The target is a cysteine methyltransferase from Candidatus Shapirobacteria, or possibly one domain of it.

Target sequence: MNKGIFLKIREEVKKIPKGETRSYGEIARIVGTNAHVVGFALRGNEDMTIPCHRVIKTNGEVADKFSLGNWPEQKRRLEEEGIKFKGRRIIVK

Starting minibinder: PISDERMVRILEDGMEEFDEFEDTLEDIEEAFKEFMEYAREEGVSEETMRELRRLIRRYMRNRLR

Folding the sequences together gives this model.
Amino acid sequence: MNKGIFLKIREEVKKIPKGETRSYGEIARIVGTNAHVVGFALRGNEDMTIPCHRVIKTNGEVADKFSLGNWPEQKRRLEEEGIKFKGRRIIVK
Amino acid sequence: PISDERMVRILEDGMEEFDEFEDTLEDIEEAFKEFMEYAREEGVSEETMRELRRLIRRYMRNRLR
């Protein structure tokens, strides 16, 4: 299994609590890489215990193509966790 | 394990979303480097490795226009 930067990214994402989100850029900054590497790491993830759906775009929108589905599925999962939306964008208040 | 077909899809889907940030060429090149290392570690065929490199070269050529 990949033990390099992809593992570091997935371990950091695992820390995101239910009801919270982080951006690809935020994860990238923590790990010391860039957002595109984060995107590849999450798209390739097969571990269902890692909450990839909690990672969103910096503008607050769910991703068009998300590792376990598409943007309606990511939105649905986040709504189940208490996140509010306007369209595809989370409402932060 | 991730199939050859899924690995190609992961690359293609990722490239479609590269416009999320103000990217440098260095960031994009690093991302492709990390992806190719991941693909090799996952054991994709050499035929698929060649396809992945071809897609990356095509993307880079189109981006530089």

Every structure and binding effect described here is a computer prediction, not a measurement.

## Variant 1: R6A and Y38K

In the binder's first helix, Arg6 forms a salt bridge with target Glu46 and a hydrogen bond to the backbone of Arg43. In the second helix, Tyr38 rests on target Phe6 and hydrogen-bonds to Arg10 and the Gly44 backbone.

With R6A and Y38K, the predicted interface is worse than that of the starting design, which remains the current lead. Ala6 has no lasting contact, and Lys38 keeps Phe6 but puts a positive charge beside target Arg10. Either edit could be responsible.

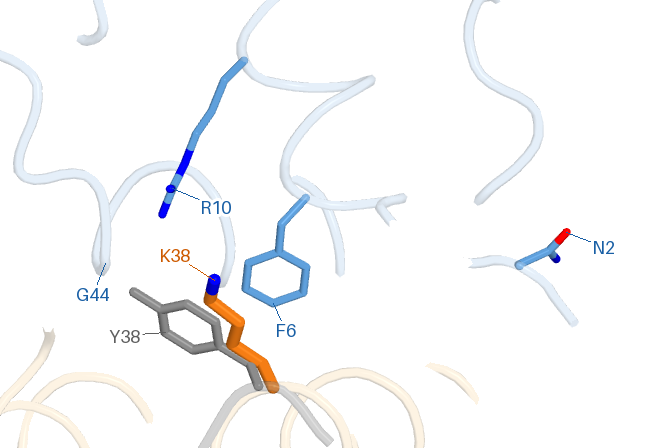
Y38K with target Phe6, Arg10 and Gly44, showing the old side chain in gray, the new one in orange and target residues in blue. These views use one predicted model apiece and draw its polar contacts as dashes; the description keeps to bonds found in a majority of the models.

## Variant 2: F18M and E20Q

Binder Phe18 lies against target His36 and Phe40, while Glu20, at the end of the first helix, only grazes target Lys57.

F18M and E20Q together are expected to leave the complex about as strong as before, so neither is kept. Met18 reaches both of the same rings, and Gln20 hydrogen-bonds to target Asp64. Methionine may be a fair substitute here, though the two edits could also offset each other.

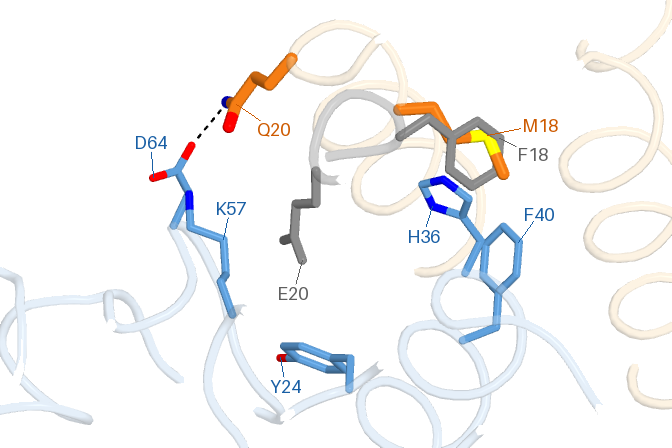
F18M and E20Q with target His36, Phe40, Lys57 and Asp64.

## Variant 3: I10V and E17L

Both positions face target Arg43 from the first helix. Binder Ile10 leans on it, and Glu17 forms a salt bridge with it.

In the I10V and E17L variant, the modelled interaction is strengthened, and this becomes the current lead. Val10 touches target Arg43 and Gly44, while Leu17 settles against Tyr24 and Arg43. Arginine has a hydrocarbon stem, and covering that and a nearby ring may be worth more than a salt bridge. Neither edit can be credited alone.

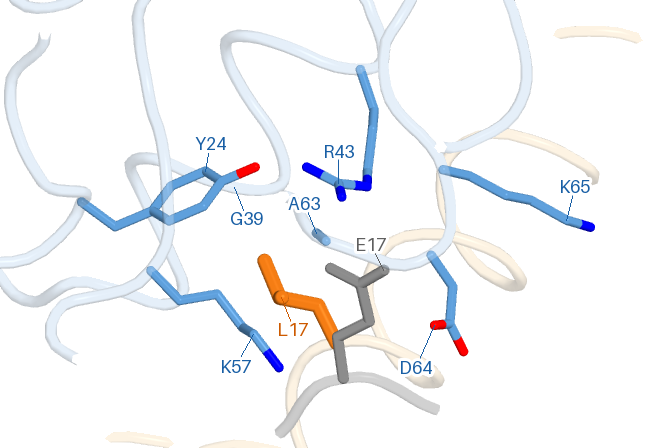
E17L with target residues including Tyr24, Gly39 and Arg43.

## Variant 4: D27L

Asp27, early in the binder's second helix, sits against target Asn34 and hydrogen-bonds to it through its own backbone.

With D27L, the binder is predicted to bind less readily, and the edit is dropped. Leu27 keeps both contacts, but binder Ala31 loses target Val37, Glu34 loses Ile5, and Arg6 loses its bond to the Arg43 backbone. Leucine may suit this polar spot poorly and nudge the helix out of place.

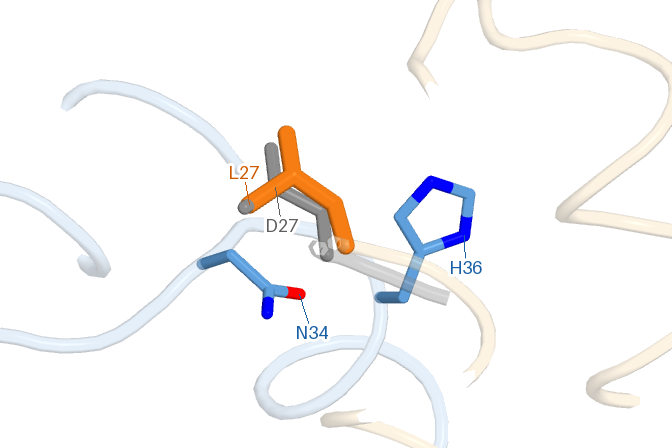
D27L with target Asn34 and His36.

## Variant 5: Y38E and E42R

In the current lead, Tyr38 rests on target Phe6 and Arg10 and hydrogen-bonds to Arg10 and the Gly44 backbone. Binder Glu42, a turn further on, has no stable partner.

Predicted affinity with Y38E and E42R is lower, so the current lead stands. Glu38 retains only Phe6, and Arg42 brings a like charge near target Arg10. Both the missing ring and the repulsion are plausible costs.

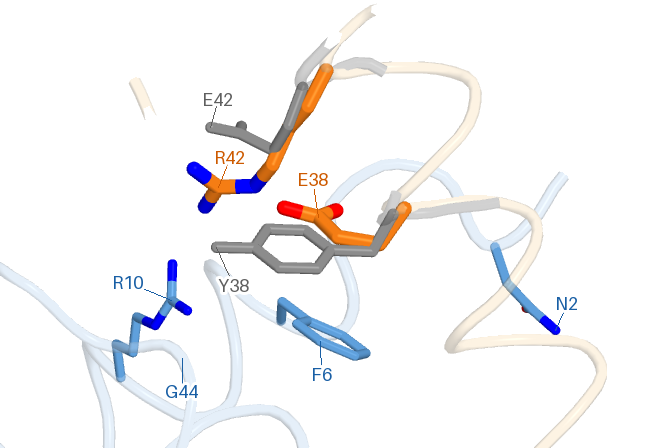
Y38E and E42R with target Phe6, Arg10 and Gly44.

## Variant 6: F21M

Phe21, in the loop between the binder's first two helices, presses against target Tyr24, Ala35 and His36.

F21M is predicted to enhance affinity, and it joins I10V and E17L in the current lead. Met21 only brushes those three residues, so added contact does not explain the gain. Perhaps a flexible, nonpolar side chain lets the neighboring binder residues settle better than a rigid ring does.

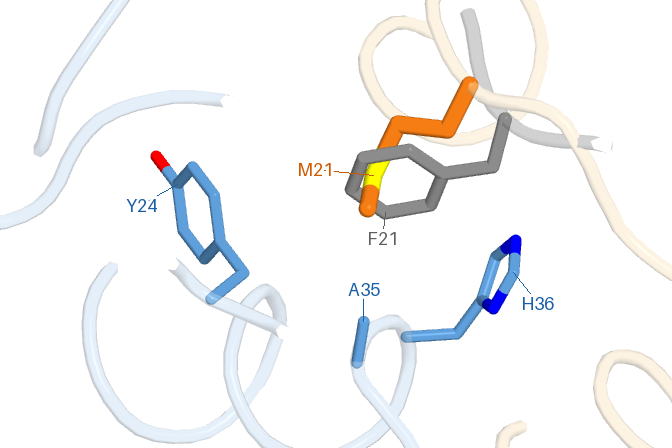
F21M with target Tyr24, Ala35 and His36.

## Variant 7: E20P

In the current lead, Glu20 forms a salt bridge with target Lys57 and lies against Ala63 and Asp64. It also hydrogen-bonds to the Asp64 backbone, despite their like charges.

The interface with E20P is likely worse, and the edit is set aside. Pro20 holds none of these contacts, and binder Leu17 slips off target Tyr24. Proline has no polar side chain to offer, and its constrained backbone may distort the end of the helix.

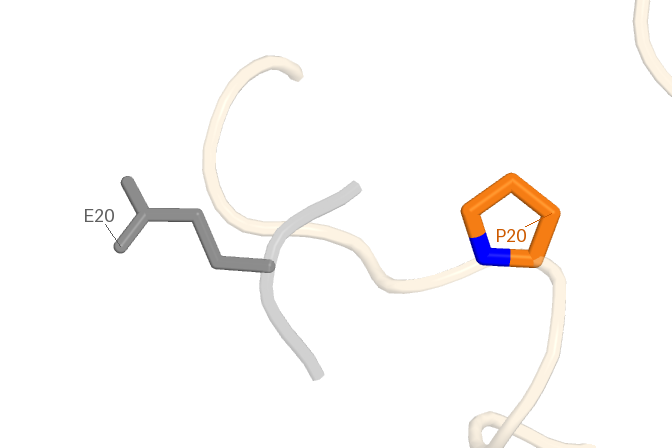
E20P, with the old binder overlaid on the new pose and no target residue near enough to draw.

## Variant 8: Y38E and E42R with Met21

This pair returns on the lead containing Met21. Here binder Tyr38 touches target Phe6 and hydrogen-bonds to Arg10, while Glu42 remains unpaired.

The two edits are expected to weaken the complex and are not kept. Once more, Glu38 holds only Phe6 and Arg42 sits near target Arg10. The edit in the binder's loop apparently does little to change the needs of this distant patch.

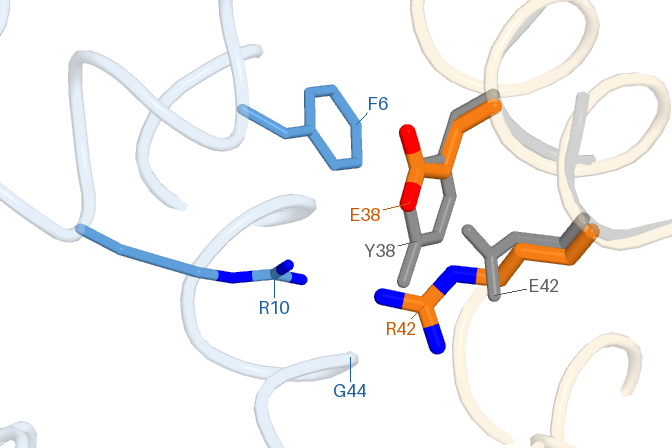
Y38E and E42R with target Phe6, Arg10 and Gly44.

## Variant 9: F18L and E20P

Binder Phe18 spans target His36 and Phe40, and Glu20 engages Lys57, Ala63 and Asp64.

In the F18L and E20P variant, the modelled interaction is greatly weakened, so the current lead stays. Pro20 again loses its partners, and Leu18 reaches His36 but not Phe40. The drop exceeds that of E20P alone, suggesting that position 18 needs the reach of phenylalanine or methionine.

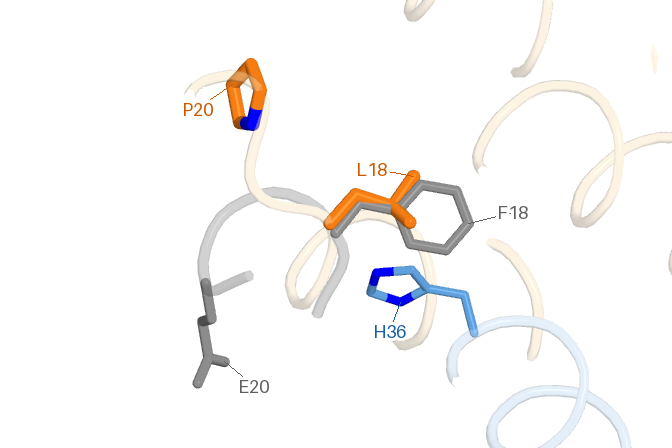
F18L and E20P with target His36, the old binder overlaid on the new pose.

## Variant 10: R9E and E42R

These edits reverse a charge on each of the binder's first two helices. Neither Arg9 nor Glu42 has a steady contact with the target.

With R9E and E42R, the binder is predicted to bind far less readily, and both are discarded. Arg42 gains a salt bridge with target Glu46, Glu9 finds no partner, and binder Leu17 loses target Arg43. The new charge pair may come at the price of shifted packing.

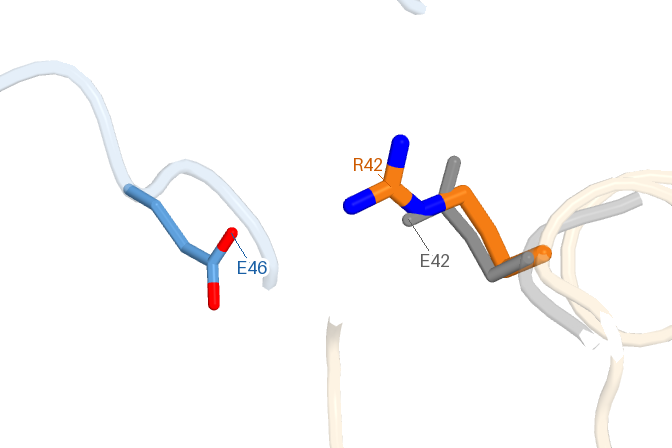
E42R with target Glu46.

## Variant 11: E37D

E37D shortens an acidic side chain in the binder's second helix. Glu37 has no regular partner on the target.

Predicted affinity is similar to that of the current lead, which is retained. Asp37 is also unpaired, as might be expected of a small edit that preserves charge outside the contact surface.

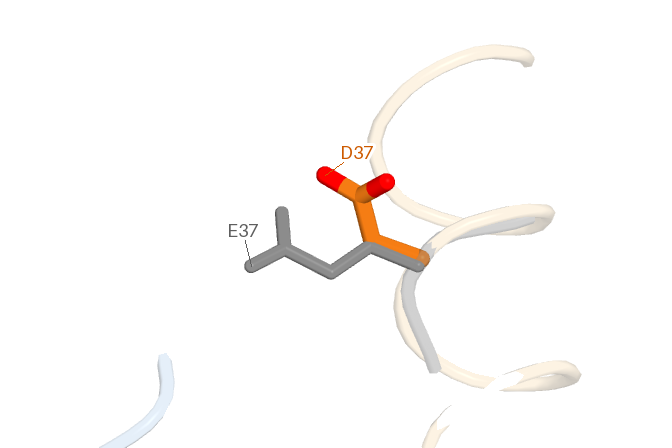
E37D, with no target residue near enough to draw.

## Variant 12: Y38E

This time the only edit is at binder Tyr38, which rests on target Phe6 and hydrogen-bonds to Arg10.

Y38E is computed to reduce affinity and is left behind. Glu38 still touches Phe6 and even forms a salt bridge with Arg10. Complementary charge seems a poor replacement for tyrosine, which offers a broad ring to one target residue and a hydroxyl to the other.

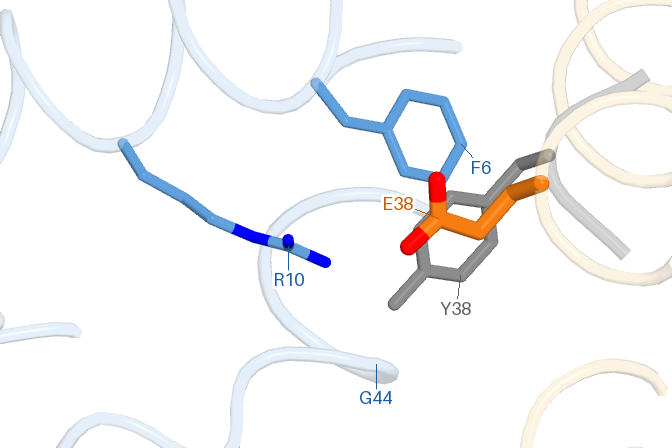
Y38E with target Phe6, Arg10 and Gly44.

## Variant 13: E42R and L52M

Neither Glu42 in the binder's second helix nor Leu52 in its third makes lasting contact with the target.

With E42R and L52M, the predicted interface is much worse, and the current lead holds. Met52 stays out of contact. As in variant 10, Arg42 pairs with target Glu46 while binder Leu17 loses Arg43. That repetition casts suspicion on E42R, though an effect of L52M on the binder's fold cannot be excluded.

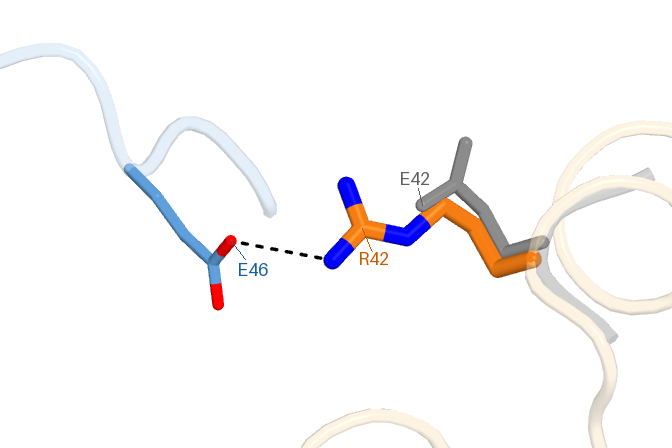
E42R with target Glu46.

## Variant 14: R9E

R9E now appears alone. Binder Arg9 has no steady target partner, but sits about a helical turn from Arg6, which pairs with target Glu46.

The edit is expected to weaken the complex and is not adopted. Glu9 makes no target contact, yet Arg6 loses its hold on Glu46. The new acid may compete for Arg6 or make this region less welcoming to the target's glutamate. The loss is smaller than in variant 10, suggesting that E42R added a cost there.

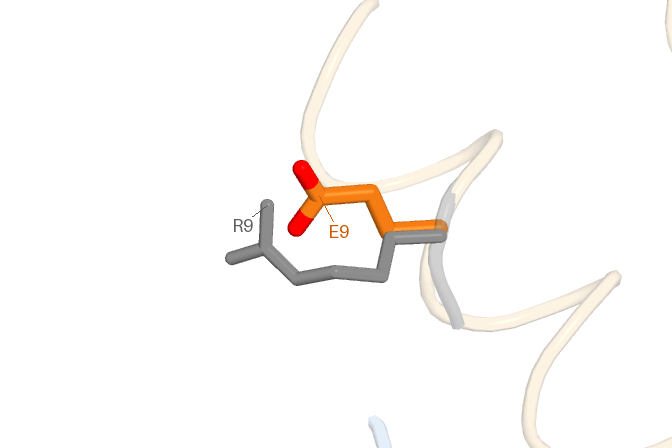
R9E, with no target residue near enough to draw.

## Variant 15: M21N

Met21, in the binder's loop, lightly touches target Tyr24, Ala35 and His36.

In the M21N variant, the predicted interaction is weakened, so methionine stays. Asn21 has no stable contact, binder Leu17 loses target Tyr24 and Arg43, and Glu20 loses its salt bridge with Lys57. With both phenylalanine and asparagine faring worse, this position seems to suit a side chain that is nonpolar but pliable.

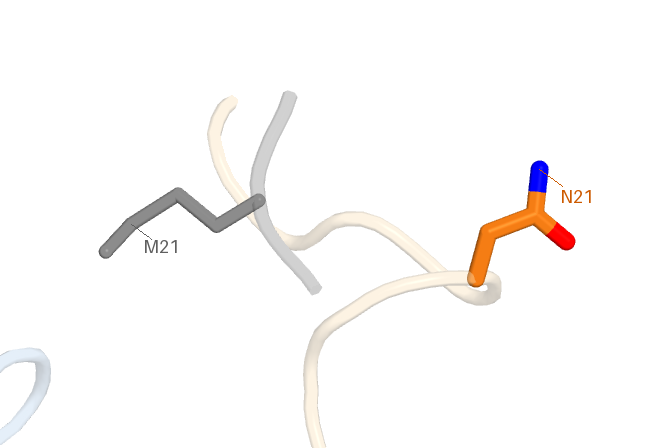
M21N, with the old binder overlaid on the new pose and no target residue near enough to draw.

## Variant 16: F35G

Phe35, in the binder's second helix, is one of several nonpolar residues gathered around target Phe40.

With F35G, the binder is predicted to bind much less readily, and the edit is rejected. Gly35 loses Phe40 and merely skims target Phe6. Removing the ring probably leaves a hole in the cluster, and glycine also tends to destabilize helices.

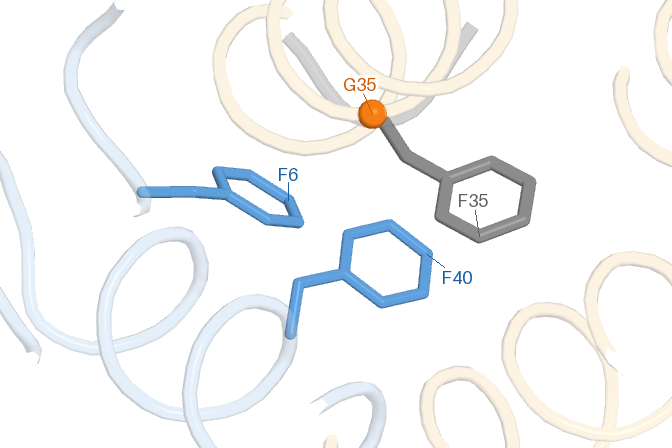
F35G with target Phe6 and Phe40.

## Variant 17: F32Y

Binder Phe32, a turn before Phe35, also meets target Phe40. F32Y adds a hydroxyl to its ring.

Predicted affinity is far lower, and the current lead keeps Phe32. Tyr32 still lies against Phe40, so the contacts do not explain the drop. One possibility is that the hydroxyl is crowded or buried without a hydrogen-bond partner.

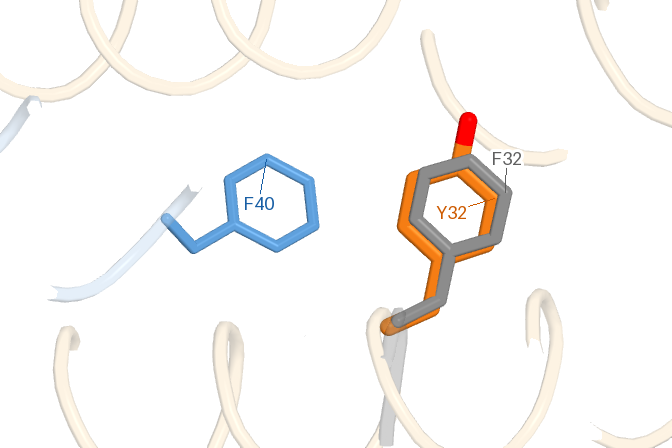
F32Y with target Phe40.

## Variant 18: I28L

Ile28, near the start of the binder's second helix, makes only glancing contact with target His36.

I28L is predicted to be roughly neutral for affinity and is not carried forward. Leu28 sits more firmly on His36, and binder Leu17 picks up target Gly39. Either branched, nonpolar side chain appears adequate here.

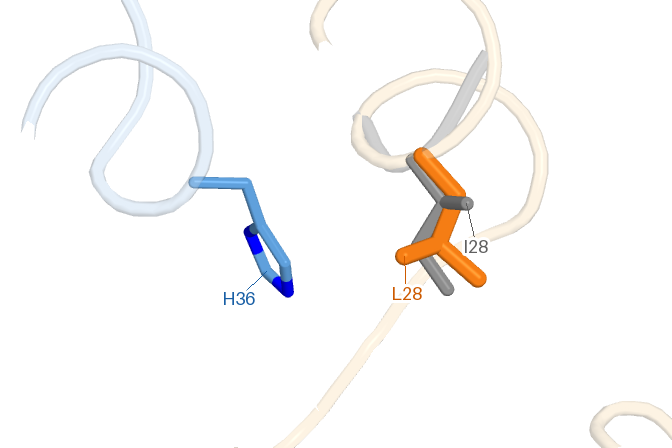
I28L with target His36.

## Variant 19: E16W

Glu16, in the binder's first helix, forms a salt bridge with target Lys65.

The interface with E16W is likely much worse, and the edit is dropped. Trp16 hydrogen-bonds to target Asp64, but the salt bridge is gone, binder Leu17 loses target Arg43, and Glu20 loses Ala63. The bulky ring probably unsettles its neighbors along this charged target loop.

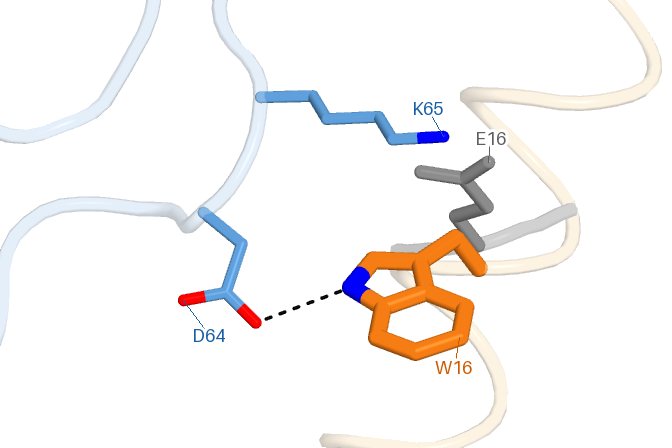
E16W with target Asp64 and Lys65.

## What this target wants from a binder

The best design overall is variant 6, carrying I10V, E17L and F21M. It is computed to be far better than the start, with a confidently predicted interface.

Final sequence: PISDERMVRVLEDGMELFDEMEDTLEDIEEAFKEFMEYAREEGVSEETMRELRRLIRRYMRNRLR

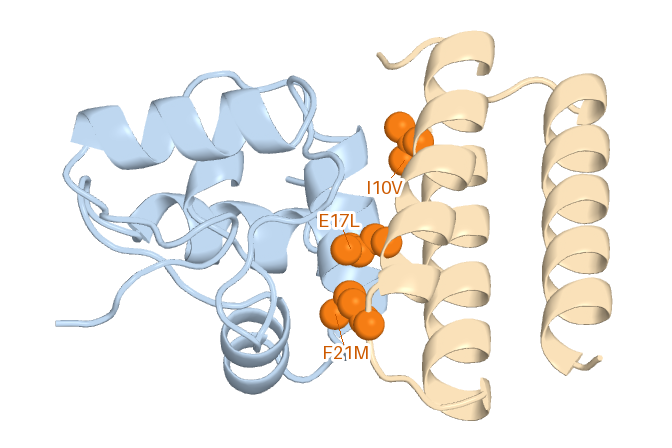
The final complex, with the target in pale blue, the binder in pale orange and the side chains that differ from the start as orange spheres.

The predictions favor a nonpolar cluster around target Phe40, built from binder Leu11, Phe18, Ala31, Phe32 and Phe35. Positions 32 and 35 do best as phenylalanine among the residues tried, and position 18 seems to need enough length to reach both target His36 and Phe40. Nearby, the favored combination is binder Val10 and Leu17 against target Arg43, with a flexible Met21 in the loop.

Around that center, the models favor keeping binder Tyr38 against target Phe6 and Arg10, and Asp27 beside target Asn34. Charges line up with binder Arg6 facing target Glu46, Asp13 and Glu16 facing Lys65, and Glu20 facing Lys57. Conservative edits at binder positions 28 and 37 make little predicted difference.

The predictions argue against proline at binder position 20, tryptophan at 16, asparagine at 21, leucine at 27, tyrosine at 32, glycine at 35 and a charged residue at 38. They also disfavor glutamate at 9 and every combination tried with arginine at 42, although neither position originally has a steady target contact. On this surface, they favor preserving the nonpolar packing over adding a salt bridge that disturbs it.